# Substitutions in a minibinder against a Caballeronia ferredoxin subunit

The binder covered a surface of loops, strand and a little helix on the ferredoxin subunit of a Caballeronia non-heme iron oxygenase. This patch offered aromatic and aliphatic side chains to lean against, exposed backbone for hydrogen bonding, and several charged groups. None of the binders was made or assayed, so all structures and outcomes here are computed.

Target sequence: MDEQWQSVGRIDQIAEDAPIEFKGRGVEVGVFKVGESLYAIENVCPHAYALLTQGFVDGDTVECPLHEAVFHIPTGKCLKEPGGRDLKMYAVRLAGEEIQIKVE

Starting binder, 65 residues: GFSRRELLTIQAALKAKIKVTVLKMRRVRREIPVGYHETPEYKALAADYLAYQASLRVVDELLAA

Predicted complex (target, then binder):
């Protein structure tokens, strides 16, 4: 029934300084914890192949490790060029202690 | 070409190299919070990061085939 929901890890594996990387079903997604909320965003920076989960998280923003591009984690909005465009957002949920994202 | 066992070994090595590179990048940014990306040390780390990531993508594609 829920074949679109993909397991990405367990809730005790994620922290504000330890996001989770997912690569599968043709997508790369980063799952971030901001306060008590989880957000799943496109993990590859649009202007260069760099993973945002390997960048610099500051509150609810993440900076690309290669350039000064900054993105708002809760919305995927590009806050600082040269980010190029906004990031795709994915639905995320907890099923018990398992973190899941919805991949179409 | 490389066997699957060799590809898995190379993949693990590339992931380890990326992890070390990211830790060093985080250290440089912490020490030089403004302008870190323009330092020679960070530019070298960024070049290493890109090279390791490109190699890892190739290895991952071979393992998926």
């Amino acid at each position: 029934m829920d074949e679109q929901w993909q397991s990405v890890g367990r809730i005790d594996q994620i922290a504000e300084d330890a996001p989770i990387e997912f690569k599968g079903r043709g997508v790369e997604v980063g799952v971030f914890k901001v306060g008590e909320s989880l957000y799943a965003i496109e993990n590859v920076c649009p202007h260069a192949y760099a993973l945002l989960t390997q960048g610099f998280v500051d509150g609810d923003t993440v900076e690309c490790p290669l350039h000064e591009a900054v993105f708002h984690i809760p919305t995927g909005k590009c806050l600082k060029e040269p980010g190029g465009r906004d990031l795709k957002m994915y639905a995320v949920r907890l099923a018990g202690e398992e973190i899941q994202i919805k991949v179409e | 070409g490389f066997s699957r066992r060799e590809l898995l070994t190379i993949q693990a090595a590339l992931k380890a190299k990326i992890k070390v590179t990211v830790l060093k990048m985080r250290r440089v940014r912490r020490e030089i919070p403004v302008g870190y990306h323009e330092t020679p040390e960070y530019k070298a780390l960024a070049a290493d990061y890109l090279a390791y990531q490109a190699s890892l993508r190739v290895v991952d594609e071979l393992l998926a085939a």

The binder's first helix laid Val22 against target Gln54 and Met25 against target Pro65, while its Arg26 and Arg29 rested on target Phe56. In the following loop, binder Tyr36 and His37 met target Glu63 and Glu68, respectively.

From the second helix, binder Tyr42 reached target Phe56 and the Pro65 backbone. Binder Tyr49 lay against target Ala50, Gln54 and Leu66, hydrogen bonding to Gln54 and the Leu51 backbone. Farther along, binder Gln53 and Arg57 touched the target's own Tyr49, and binder Asp60 paired with target Lys23.

A script chose the substitutions. Each trial was built on and compared with the baseline, the best design up to that point.

## Trial 1: Q53H

Of the starting design and the Q53H variant, the better predicted binder was the variant. In the binder's second helix, Gln53 had packed against target Tyr49 and hydrogen bonded to target Gln54. Histidine kept both interactions and also reached target Leu51. Its flat ring carries polar nitrogens, so it probably covered more nonpolar surface while still satisfying Gln54. Q53H entered the baseline.

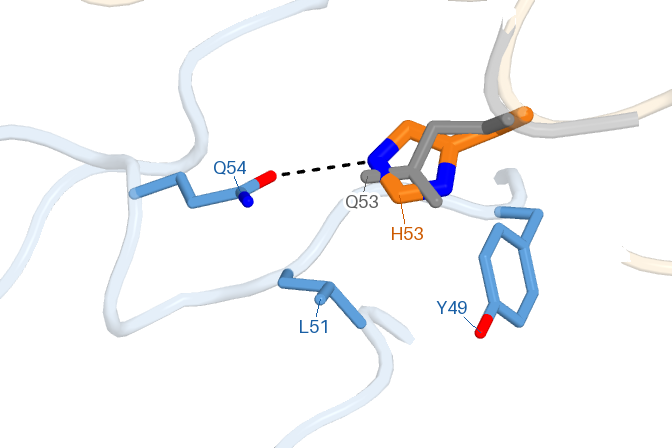
Q53H beside target Tyr49, Leu51 and Gln54, with the old side chain gray, the new one orange and target residues blue. Throughout, dashed lines are the polar contacts of just the one model drawn; the description keeps to bonds found in a majority of the models.

## Trial 2: R29S

With R29S, the complex was predicted to be far looser than with the baseline. Arg29, in the binder's first helix, had rested on target Phe56 and formed a salt bridge with target Glu63. Serine still touched the ring but lost the bridge. Removing both a long side chain and a positive charge beside an acidic residue plausibly explained the drop. Arg29 stayed.

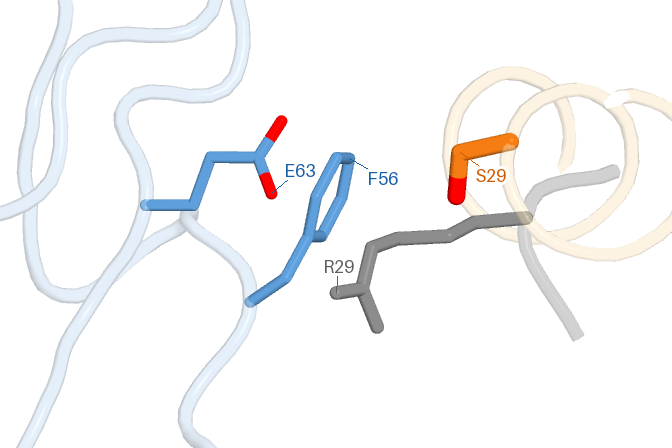
R29S with target Phe56 and Glu63.

## Trial 3: H37R/L50T

The computed effect of H37R/L50T on affinity was beneficial. In the binder's loop, His37 had contacted only target Glu68. Arginine formed a salt bridge with target Glu63, hydrogen bonded to the backbone of target Cys64, Pro65, Leu66 and His67, and lay against His67 and Glu68. In the second helix, Thr50 only grazed target Leu66, on which binder Leu50 had packed.

Arginine's guanidinium group can donate hydrogen bonds in several directions, which suits exposed backbone carbonyls. That made it an appealing explanation, but neither substitution was tried alone, so the gain belonged to the pair. Both were carried forward.

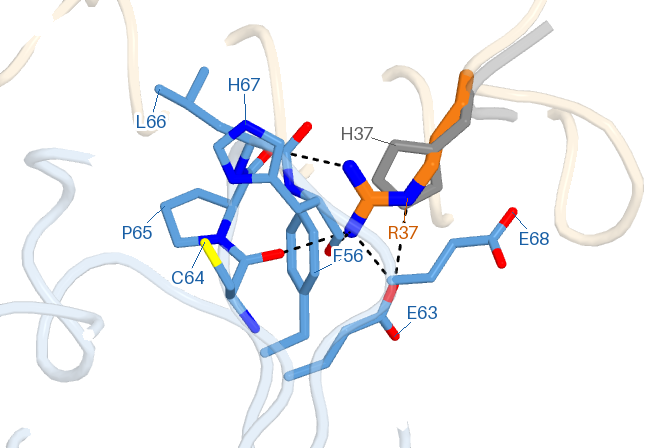
H37R with target Phe56 and the stretch from Glu63 to Glu68.

## Trial 4: R29E

For binding to the target, R29E was predicted to be detrimental. Glutamate maintained contact with target Phe56 but replaced the salt bridge with a like charge near target Glu63. Binder Arg26 also lost its hydrogen bond to the target's Gly55 backbone.

Repulsion may have contributed, yet the penalty was smaller than serine's had been against an earlier baseline. Charge was therefore probably only part of the story, and glutamate's greater length may have helped. The baseline was unchanged.

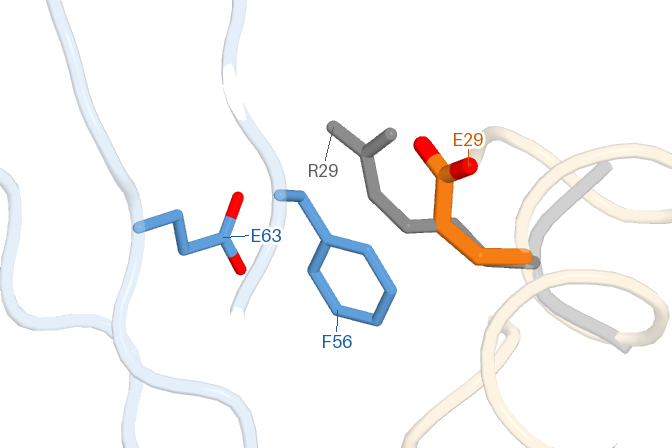
R29E with target Phe56 and Glu63.

## Trial 5: R26E/Y36E

The model indicated that R26E/Y36E greatly weakened the interface. In the binder's first helix, Glu26 still touched target Phe56 but lacked arginine's hydrogen bonds to the backbone of target Thr53 and Gly55. In the loop, Glu36 gave up tyrosine's contact with Phe56 and its hydrogen bond to target Glu63, merely brushing target Glu68.

Binder Arg37 gained a salt bridge with Glu68 but let go of the target backbone at Cys64, Pro65 and Leu66. Adding acids near an acidic patch and removing an aromatic ring could both have hurt, and their shares could not be separated. Neither substitution was kept.

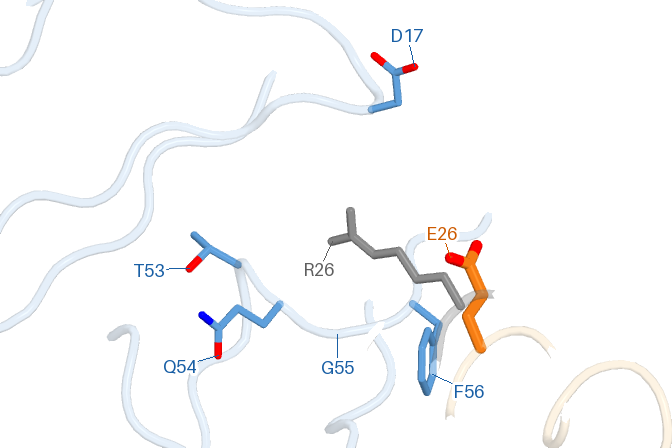
R26E with target Asp17, Thr53, Gln54, Gly55 and Phe56.

## Trial 6: R29V/H53T

Between the baseline and the R29V/H53T variant, the better predicted binder was the baseline, by a wide margin. Binder Val29 touched target Phe56 but could not pair with Glu63. Binder Thr53 retained target Tyr49 while losing the contact with Leu51 and the hydrogen bond to Gln54. Binder Tyr36 also came away from Phe56. These short, branched side chains probably lacked the reach of those they replaced, although either could have caused most of the loss. The pair was discarded.

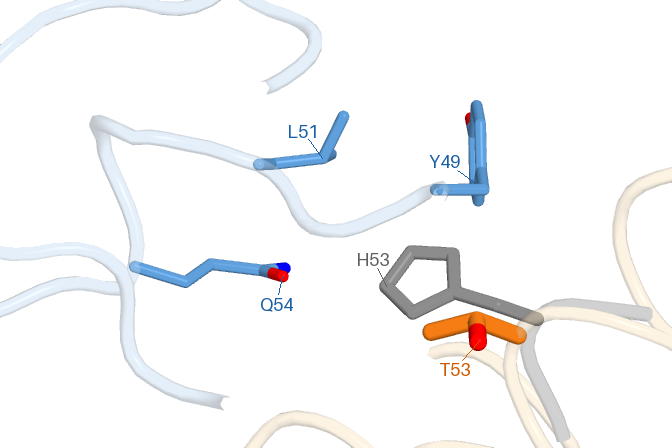
H53T with target Tyr49, Leu51 and Gln54.

## Trial 7: R37K

The complex bearing R37K was likely about as tight as the baseline, according to the prediction. Lysine preserved the salt bridge with target Glu63 and the backbone hydrogen bonds to target Cys64 and His67. It lost those to Pro65 and Leu66, along with the packing on His67 and Glu68. Elsewhere, binder Met25 left target Pro65, and binder Arg26 lost its bond to target Gly55.

The tie suggested that a long, positive side chain supplied most of what this position offered, even without arginine's full network. Arg37 remained in the baseline.

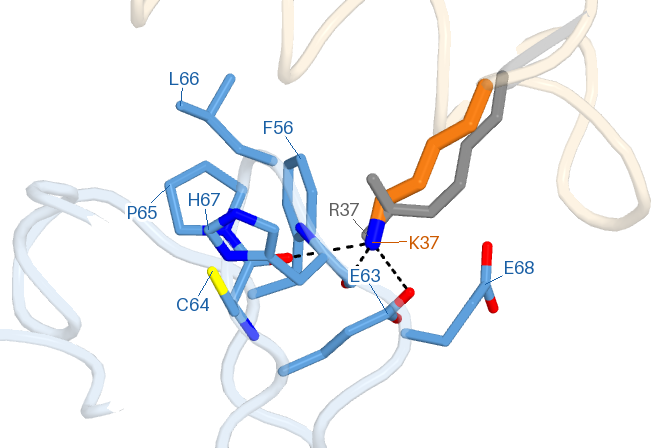
R37K with target Phe56 and residues Glu63 through Glu68.

## Trial 8: R26A

No effect on affinity was expected from R26A. Alanine removed the binder's hydrogen bonds to the backbone of target Thr53 and Gly55 and left only a faint contact with target Phe56. Those bonds apparently added little, perhaps because water could serve the same backbone groups equally well. This shifted suspicion in trial 5 toward Y36E or the added negative charge. With no gain on offer, Arg26 stayed.

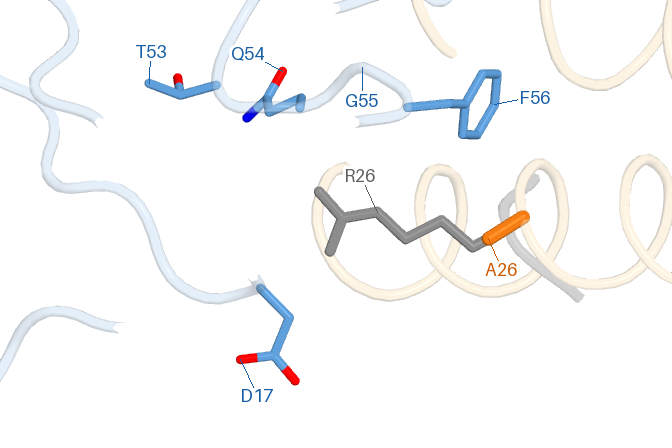
R26A with target Asp17, Thr53, Gln54, Gly55 and Phe56.

## Trial 9: Y36F

For binding to the target, Y36F was computed to be beneficial. Phenylalanine kept the binder's loop against target Phe56 and gave up the hydroxyl that had hydrogen bonded to target Glu63.

The contacts alone did not explain the gain. Possibly Glu63, already paired with binder Arg29 and Arg37, repaid too little of the cost of stripping water from that hydroxyl. The ring appeared to be the useful part. Y36F joined the baseline.

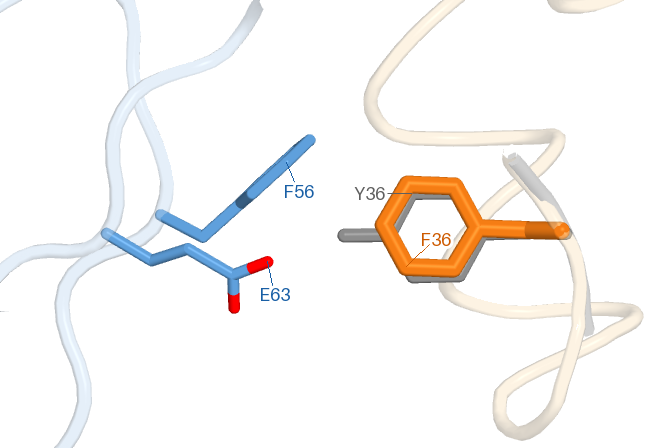
Y36F with target Phe56 and Glu63.

## Trial 10: R29K

In the model, R29K left the strength of the interface essentially intact. Binder Lys29 rested on target Phe56 but made no salt bridge with target Glu63. This refined the reading of the earlier trials, since serine and glutamate had lost the same bridge and fared worse. A long side chain with a positive charge near the acidic patch seemed sufficient, even without direct pairing. The baseline kept Arg29.

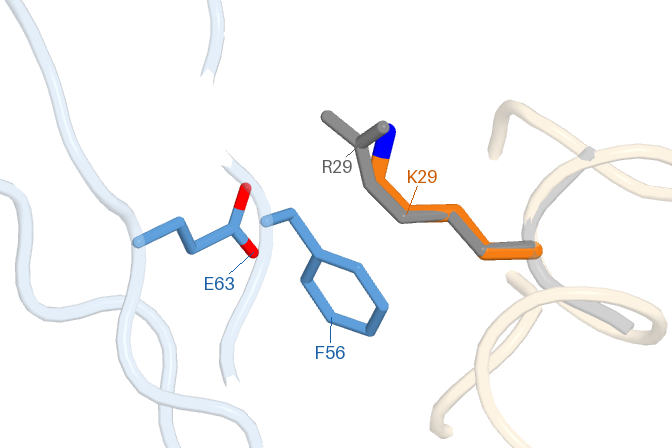
R29K with target Phe56 and Glu63.

## Trial 11: I18L/R29L

Of the baseline and the I18L/R29L variant, the baseline was predicted to bind better. In the binder's first helix, Ile18 had only skimmed target Gln54, and Leu18 made no lasting contact. Leu29 still lay against target Phe56 but offered no charge to target Glu63. The loss fitted a preference for a positive residue at binder position 29, though a contribution from I18L could not be excluded. Neither was adopted.

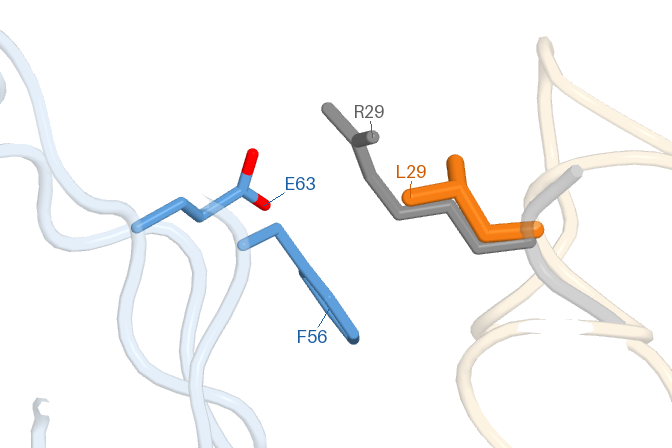
R29L with target Phe56 and Glu63.

## Trial 12: R29L/R57W

The complex bearing R29L/R57W was expected to be much looser than the baseline. Binder Leu29 again touched target Phe56 without bridging to Glu63. In the second helix, Trp57 failed to hold the contact that Arg57 had made with target Tyr49, and binder Met25 slipped off target Pro65.

The larger drop than in trial 11 hinted that tryptophan added a cost, although R57W was never tried alone. A rigid ring may be unable to follow the path of a flexible arginine. The baseline stood.

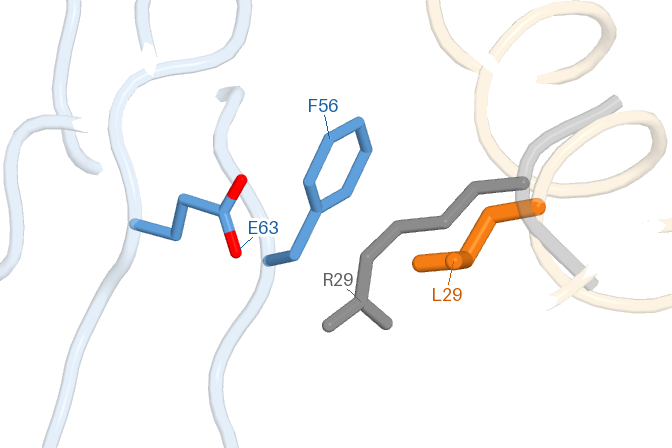
R29L, from the R29L/R57W variant, with target Phe56 and Glu63.

## Trial 13: R26K/S55D

The predicted effect of R26K/S55D on affinity was negligible. Binder Lys26 stayed against target Phe56 but lost the backbone hydrogen bonds to target Thr53 and Gly55, which alanine had already suggested were dispensable. Binder position 55, in the second helix, had no stable target contact as either serine or aspartate. The pair was not carried forward.

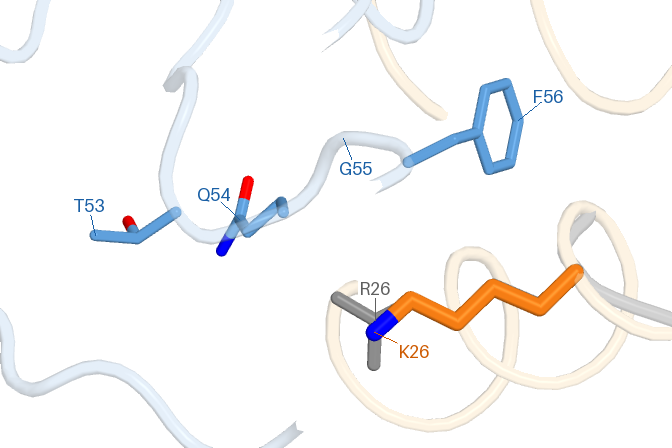
R26K with target Thr53, Gln54, Gly55 and Phe56.

## Trial 14: P33G/D60E

For binding to the target, P33G/D60E was modelled as neutral. Neither proline nor glycine at binder position 33 engaged the target, and any added loop flexibility had no evident cost. In the second helix, Glu60 maintained the salt bridge that Asp60 had made with target Lys23. The baseline did not change.

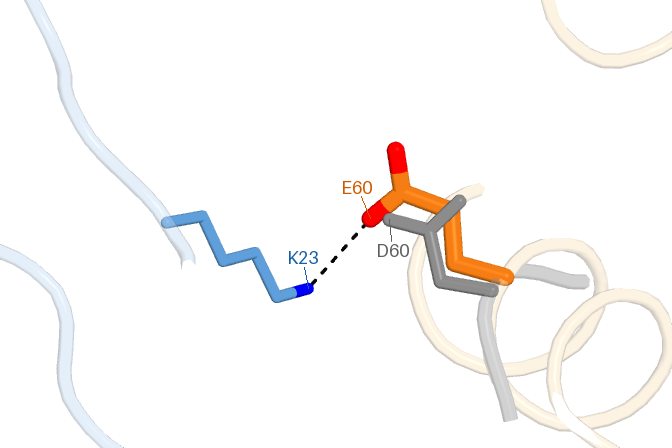
D60E with target Lys23.

## Trial 15: D60E

The model suggested that D60E alone left the interface intact. The binder's carboxylate again paired with target Lys23, whose flexible side chain could presumably accommodate the extra methylene. This also made it unlikely that large opposing effects had cancelled in trial 14. Asp60 was retained.

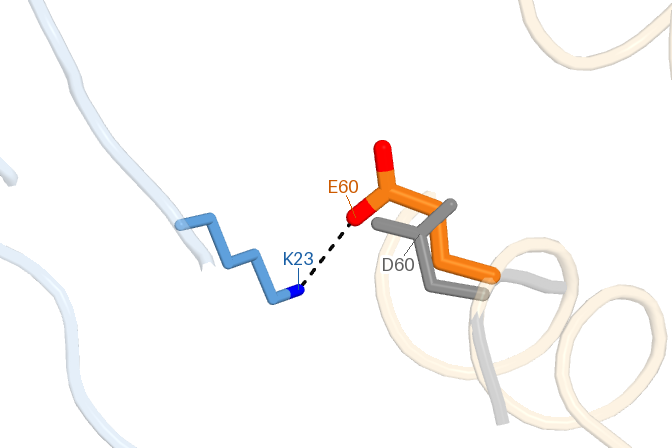
D60E, made alone, with target Lys23.

## Trial 16: R26K

Between the baseline and the R26K variant, neither was the better predicted binder. Binder Lys26 again touched target Phe56 without bonding to the Thr53 or Gly55 backbone. Together with the alanine result, this pointed to a tolerant position and implied that S55D had mattered little in trial 13. Arg26 remained.

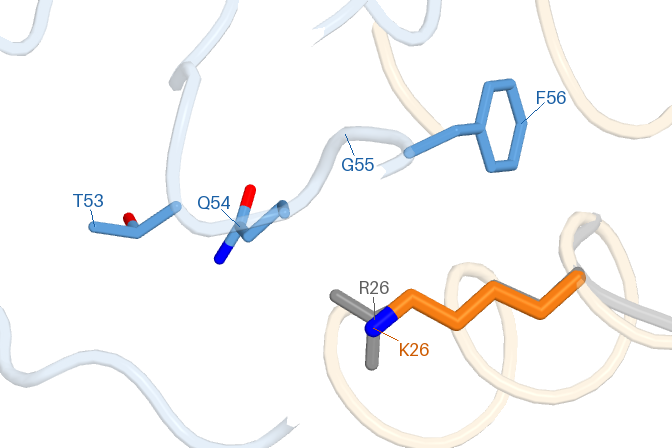
R26K, made alone, with target Thr53, Gln54, Gly55 and Phe56.

## Trial 17: I18K

With I18K, the predicted complex was far looser than with the baseline. Where binder Ile18 had scarcely reached target Gln54, lysine packed against it and formed a hydrogen bond. Binder His53, however, lost its own bond to Gln54 and bonded to the target's Tyr49 backbone instead. Binder Tyr49 lost contact with target Pro65, and binder Arg57 left target Tyr49.

Lysine probably competed for Gln54 and unsettled the second helix, so that its new interaction cost more than it supplied. I18K was rejected.

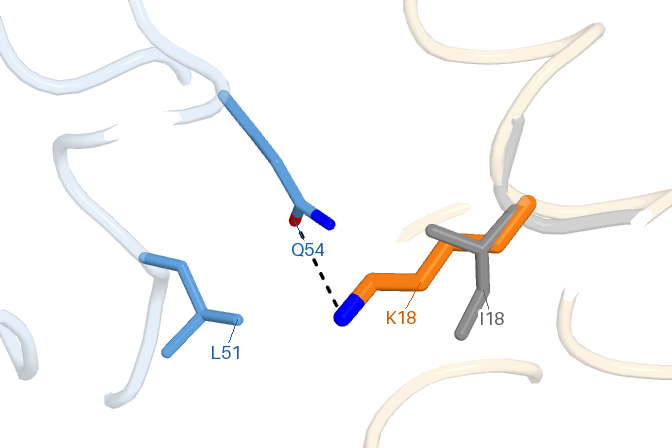
I18K with target Leu51 and Gln54.

## The resulting design

The best design overall came from trial 9 and carried Y36F/H37R/L50T/Q53H. It was predicted to bind far better than the starting design, with a confidently modelled interface.

Final sequence: GFSRRELLTIQAALKAKIKVTVLKMRRVRREIPVGFRETPEYKALAADYTAYHASLRVVDELLAA

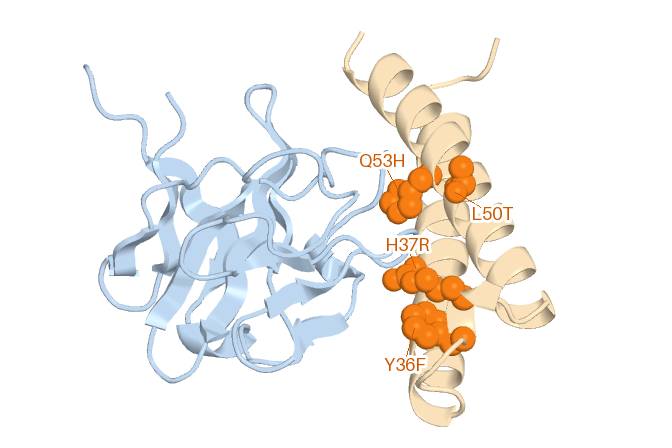
The final complex, with the target pale blue, the binder pale orange and side chains that differ from the start shown as orange spheres.

## What this target wanted from a binder

Around target Phe56 and Glu63, the predictions favored aromatic packing flanked by positive charge. Binder position 36 did better with phenylalanine than tyrosine. Position 29 called for a long, basic side chain, and position 37 accepted arginine or lysine against Glu63 and the adjoining target backbone.

Around target Tyr49, Leu51 and Gln54, they favored histidine at binder position 53, which combined packing with a hydrogen bond. Binder Val22, Met25, Tyr42 and Tyr49 also carried the modelled interface, but were never varied. Binder position 26 tolerated alanine or lysine, and either acid at position 60 paired with target Lys23.

The predictions argued against neutral or acidic residues at binder position 29, and against a lysine at position 18 crowding target Gln54. They also disfavored, on the weaker evidence of paired substitutions, glutamates at binder positions 26 and 36, threonine at 53 and tryptophan at 57.